The target is an integron gene cassette protein from Sphingobium.

Target sequence: MIISFIDERFELVDTDNFRELKLAATAPLPPRMLKDQLGRIDGDHVWVGEPWFLAQPCAESHEWVGLFRQMKEYASGMGWVDSSGAIRVHIETSHDESITG

Starting minibinder: GSQRFGLFPIRIGDHTFLFDPKPPSSARRALRRARRLGLSRAEIRELARAIYRLAEDNPEIRREALAVIQ

A model of the two together, with the target as the first chain:
Amino acid sequence: MIISFIDERFELVDTDNFRELKLAATAPLPPRMLKDQLGRIDGDHVWVGEPWFLAQPCAESHEWVGLFRQMKEYASGMGWVDSSGAIRVHIETSHDESITG
Amino acid sequence: GSQRFGLFPIRIGDHTFLFDPKPPSSARRALRRARRLGLSRAEIRELARAIYRLAEDNPEIRREALAVIQ
């Protein structure tokens, strides 16, 4: 699943893919926008609380919530859940002004 | 690059299980969840067979799955 920045809000897309969890951006996002809407910034990662995920439209499905909690349990075993229960999300910026060669 | 999870979806009837083949307790956790969800004996055996196939590098998981298949 992917956290995307759409119309000045973060939205969860690709929500049935539990093998991937990232924030995808086409340009660097302002740090305040990440912090205010999602959570604590930690290098190339943001720590996103479970309440943000459960506020998404897909969380109206009990099946989806059950699968999400299984994914969070996996993430916890990897050390990707902090003491507050926030999940570590990798920030992927796909923008490049030059071809790296 | 994107962060990928070592989770394998297993579909049994109308249910989906996200299976991690690494922890030794994974088979027991998945089978317990299936019983709580009320899956039939045949469906639980189907889940155990899928677990067995996915855990080729984990003999403890395979042993737990075989106990249910048999």

All structures and binding effects described here are computational predictions, with no experimental measurements behind them.

Trial 1 makes three substitutions in the starting binder: Q3L, L7F and R33Q. Q3 rests against target W80, L7 touches target M71 and Y74 and hydrogen-bonds through its backbone to R19, and R33 lies against target Q70. The variant is predicted to bind worse. It has no reliable placement on the target, and the loss cannot be assigned to any one substitution.

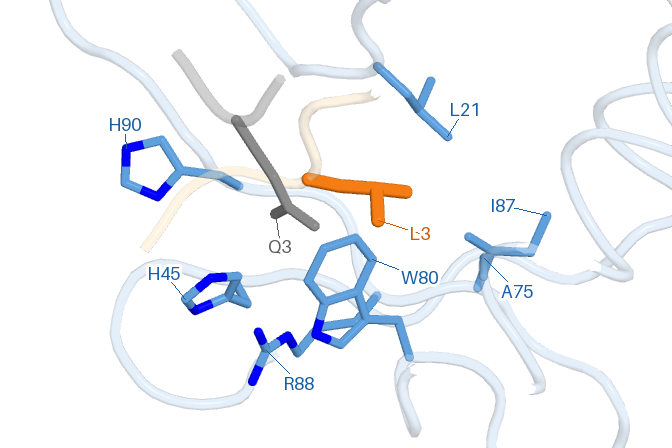
Q3L near target W80, R88 and H90, with the old side chain gray, the new one orange and target residues blue. Only one of the repeated predictions is pictured each time, with dashes for its possible hydrogen bonds; the discussion ignores those that don't recur across predictions.

Trial 2 returns to the starting design for L7G, removing the loop side chain that meets target M71 and Y74. Computed binding goes down sharply, leaving no dependable pose. Glycine gives up hydrophobic contact and loosens the backbone, and either could explain the drop.

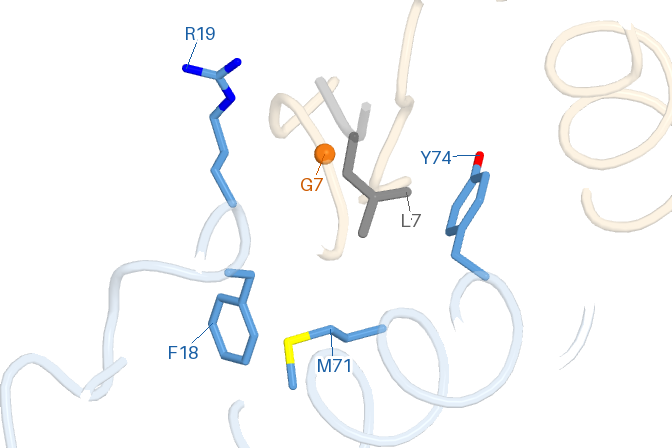
L7G with target F18, R19, M71 and Y74.

Trial 3 combines G1H, F8W and D20Y. The backbone of G1 hydrogen-bonds to target H90, F8 grazes target R19, and D20 sits against target Y74. The combination is predicted to be severely damaging, and the binding geometry becomes uncertain. All three residues grow, so crowding is a possible cause.

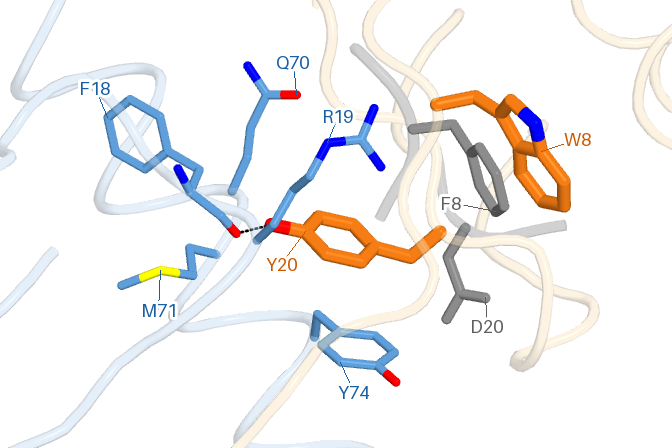
D20Y and F8W near target R19, Q70 and Y74.

Trial 4 tests R4S, at a loop position that only brushes target R19 and E20. It is predicted to be tolerated, with essentially no change, and is not kept. Serine still skims R19, suggesting that the long charged side chain contributes little.

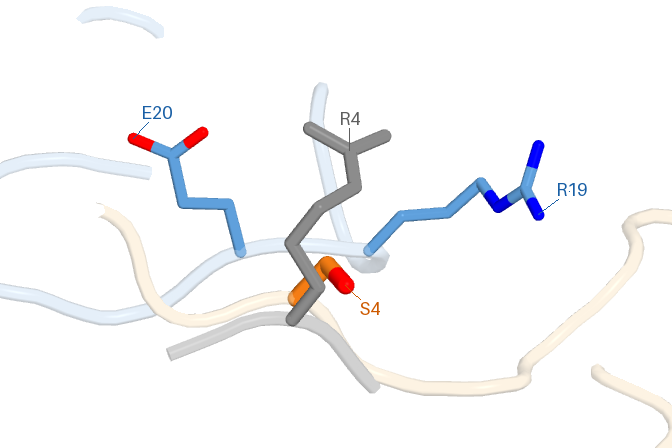
R4S beside target R19 and E20.

Trial 5 introduces L18F in the binder's second strand. The leucine nestles against target F18, L67 and Q70, and its backbone hydrogen-bonds to Q70. The variant is predicted to bind far more weakly and finds no convincing pose. A rigid aromatic ring probably fits this hydrophobic patch less well than leucine does.

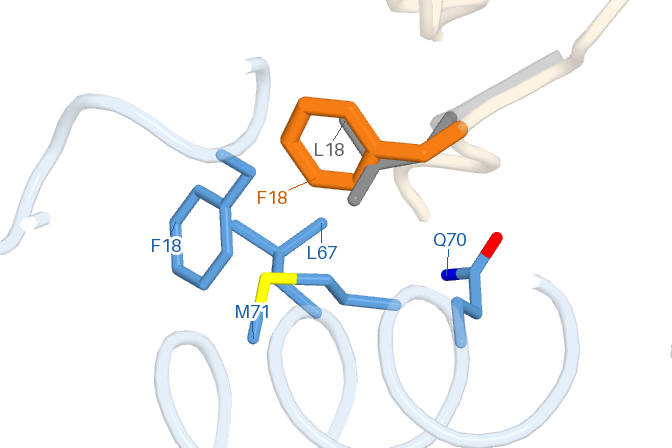
Binder L18F among target F18, L67, Q70 and M71.

Trial 6 makes R29Y in the first helix, where arginine forms a salt bridge with target E73. Computed binding goes down, so the starting design remains the current lead. With no trustworthy pose the cause is unclear: tyrosine removes the charge, but its ring may also be awkward to accommodate.

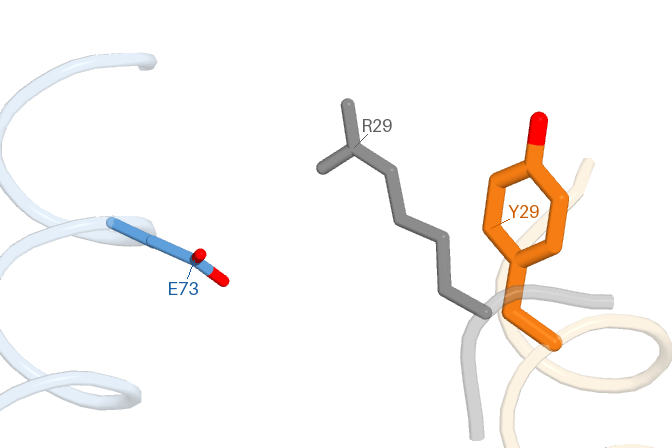
R29Y opposite target E73.

Trial 7 combines R4S with P9K and P23N. R4 lies at the fringe of target R19 and E20, and neither proline makes steady contact. The variant is predicted to bind far better and becomes the current lead. K9 hydrogen-bonds to the backbone of target D16 and leans on F18, N23 meets target Y74, and S4 lightly touches Y74 and W80.

The binder's N-terminal loop also rearranges. G6 trades its hydrogen bond to target Y74 for a backbone pairing with R19, L7 loses its bond to R19 but reaches F18, and F5 exchanges contact with R19 for A75. Since R4S alone made no difference, replacing one or both prolines probably matters, perhaps by freeing the backbone as well as adding polar side chains.

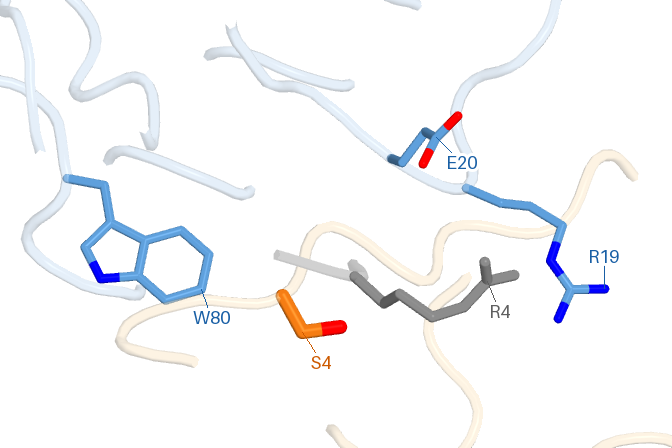
R4S with target R19, E20 and W80.

Trial 8 applies K9W, F17V and R33Y to the new lead. K9 engages target D16 and F18, binder F17 grazes target Q70, and R33 touches Q70 and now forms a salt bridge with E73. Computed binding goes down steeply, and no credible pose emerges. Losing the polar interactions of K9 and R33 is a plausible cause, though the three effects cannot be separated.

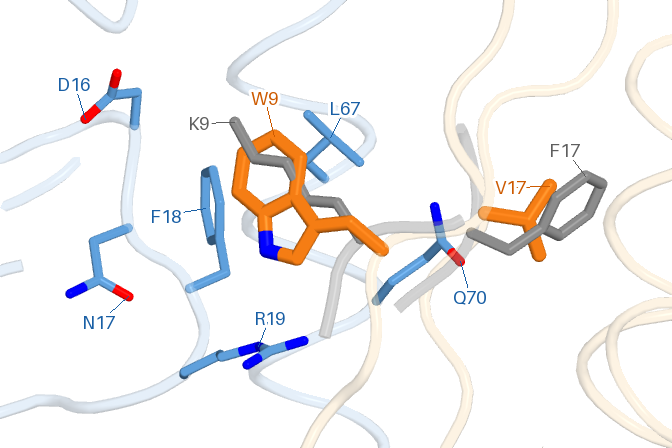
K9W and F17V near target D16, F18, L67 and Q70.

Trial 9 tests Q3I. In the current lead, Q3 lies against target W80 and hydrogen-bonds to both the backbone and side chain of R88. The substitution is predicted to be damaging and is dropped. Isoleucine makes no steady contact, which suggests that glutamine's reach and amide group hold this part of the loop in place.

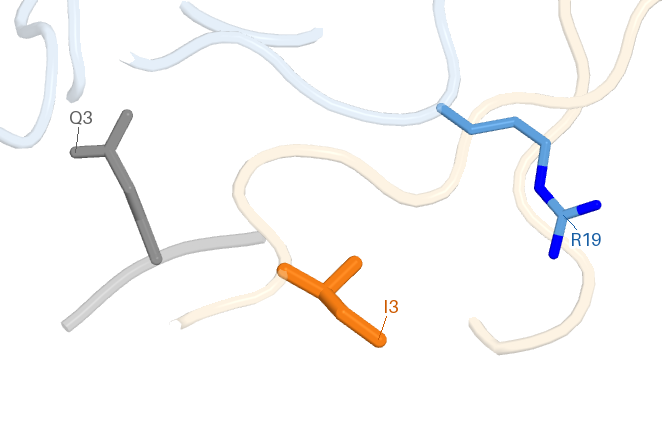
Q3I near target R19, with the old binder superimposed on the new pose.

Trial 10 brings together S4F, F8Q and L18Y. S4 has marginal contact with target Y74 and W80, F8 rests on target R19, and L18 sits among target F18, L67, Q70 and M71. The variant is predicted to bind much worse and cannot be placed reliably. This is consistent with the poor showing of an aromatic ring at binder position 18 in trial 5, although the other substitutions may contribute.

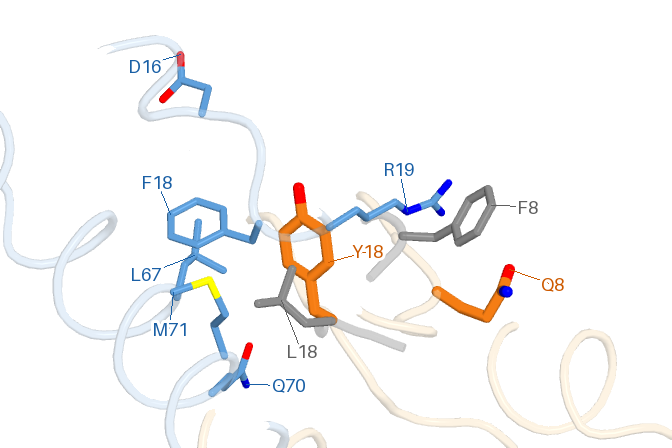
L18Y and F8Q near target F18, R19, L67 and M71.

Trial 11 makes F5P, F8E and R29L. F5 contacts target E20, L21, M71, Y74, A75 and W80, F8 lies along target R19, and R29 pairs with target E73. The variant is predicted to bind more tightly, and all three substitutions pass into the current lead. P5 keeps the contacts with E20, L21, Y74 and W80, E8 adds a salt bridge to R19, and binder S26 now meets Y74. L29 still touches E73 without a salt bridge, so a charge there appears dispensable. The new ion pair and a stiffer loop could both help, but neither is tested alone.

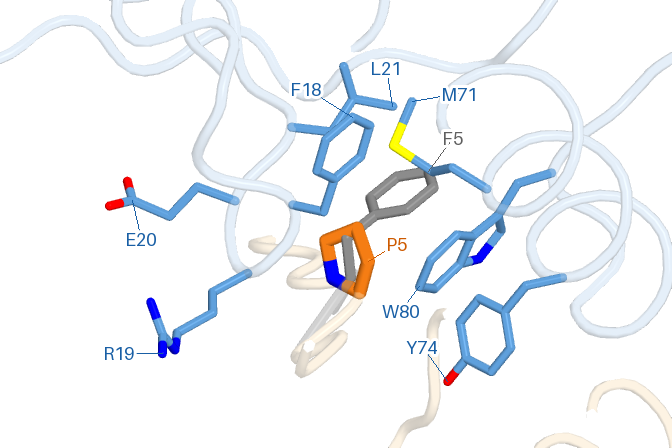
F5P with target E20, L21, M71, Y74 and W80.

Trial 12 combines Q3L, P5I and L7P. Q3 engages target W80 and R88, and P5 touches target E20, L21, Y74 and W80. L7 contacts target F18, M71 and Y74 while pairing with the F18 backbone. The set is predicted to be heavily damaging, with no well-defined pose. It alters three attachment points of one loop, so the blame cannot be apportioned from this variant.

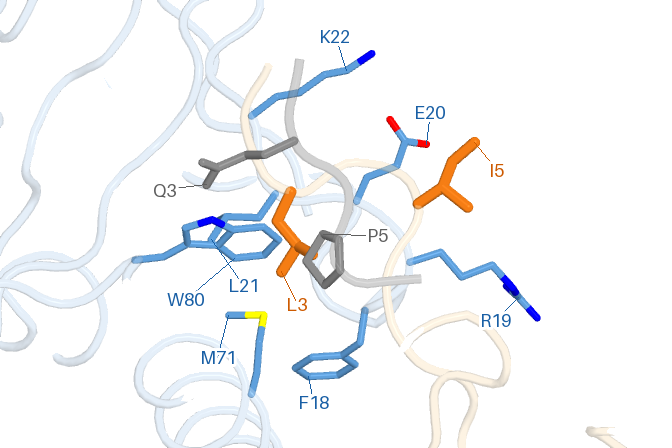
Q3L and P5I near target E20, L21 and W80, with the variant superimposed on the earlier design's pose.

Trial 13 tests L7P alone, replacing the leucine that lies against target F18, M71 and Y74. Computed binding goes down drastically and the pose is again unresolved, so this substitution could by itself account for trial 12. Proline lacks a backbone NH and may disrupt the pairing with target F18. Like glycine, it also lacks leucine's reach into the hydrophobic patch.

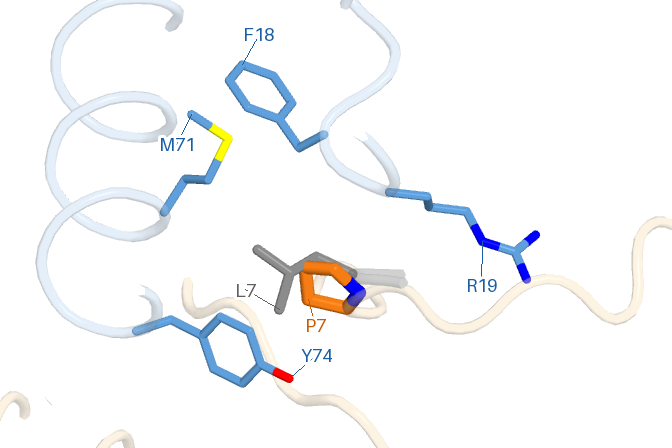
L7P with target F18, R19, M71 and Y74.

Trial 14 makes I61V in the binder's third helix, at a residue with no steady target contact. The substitution is predicted to be advantageous and joins the current lead. Valine also stays clear of the target, so the contacts do not explain the gain. An effect on the binder's own fold is possible.

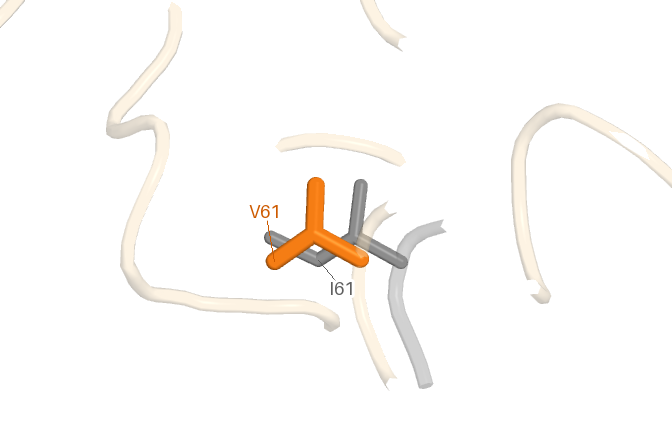
I61V, with no target residue close enough to be drawn.

Trial 15 tests G6N, where the glycine backbone hydrogen-bonds to that of target R19. It is predicted to be tolerated, with binding about level, and the current lead keeps glycine. Asparagine preserves the pairing, as expected for a main-chain interaction. Elsewhere, Q3 gains a hydrogen bond to target H45 while S4 loses one to the R19 backbone.

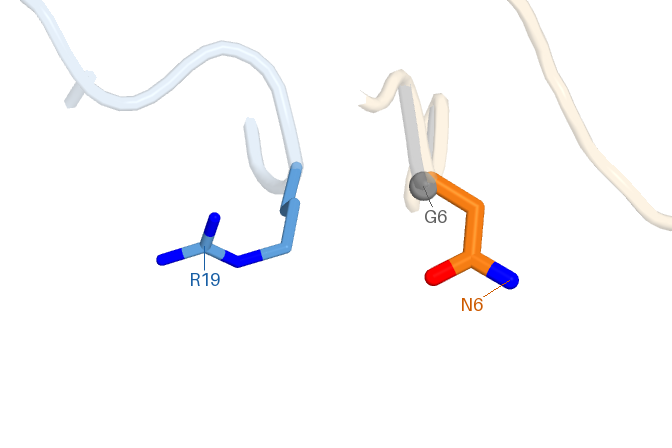
G6N beside target R19.

Trial 16 combines E8D, F17T and R36N. E8 and R36 form salt bridges with target R19 and E73, respectively, and F17 just reaches target Q70. The variant is predicted to bind far more weakly and is set aside. D8 retains the salt bridge and both T17 and R33 gain hydrogen bonds to Q70, but N36 loses contact. G1 also lets go of target H90, and K9 of D16 and F18. These losses may outweigh the new bonds, though no single substitution can be blamed.

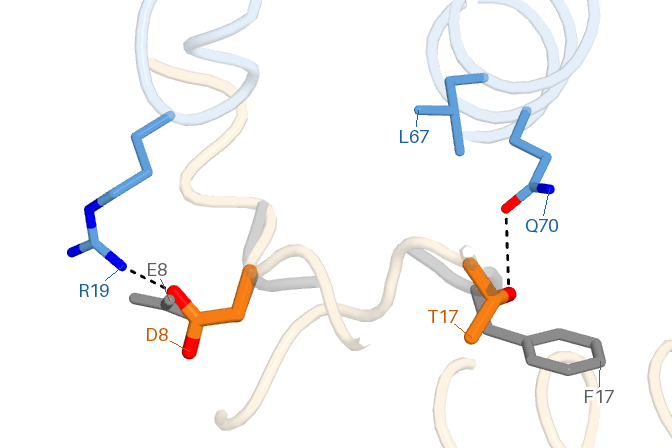
E8D and F17T with target R19, L67 and Q70.

The best design overall comes from trial 14 and carries R4S, F5P, F8E, P9K, P23N, R29L and I61V. It is predicted to bind far better than the starting design, with a confidently modelled interface.

Final sequence: GSQSPGLEKIRIGDHTFLFDPKNPSSARLALRRARRLGLSRAEIRELARAIYRLAEDNPEVRREALAVIQ

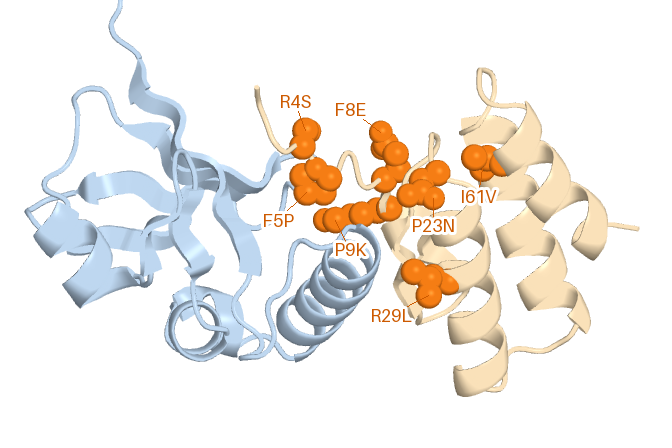
The final complex, with the target pale blue, the binder pale orange and side chains that differ from the start as orange spheres.

For this target, the predictions favor leucines at binder positions 7 and 18, covering the patch formed by target F18, L67, M71 and Y74. They also favor an N-terminal loop that can pair with the backbone of target F18 and R19, with glutamine at position 3 reaching W80 and R88. Proline at position 5 suits the surface around target L21 and W80, while positions 4 and 6 allow some variation.

Around this core, the best predicted combination has binder E8 facing target R19, K9 reaching the D16 backbone, N23 against Y74, and R33 and R36 pairing with E73, although these are supported only by grouped substitutions. Valine is preferred at position 61, away from the interface. The predictions argue against glycine or proline at binder position 7, aromatic rings at 18, tyrosine at 29 and a hydrophobic replacement for Q3.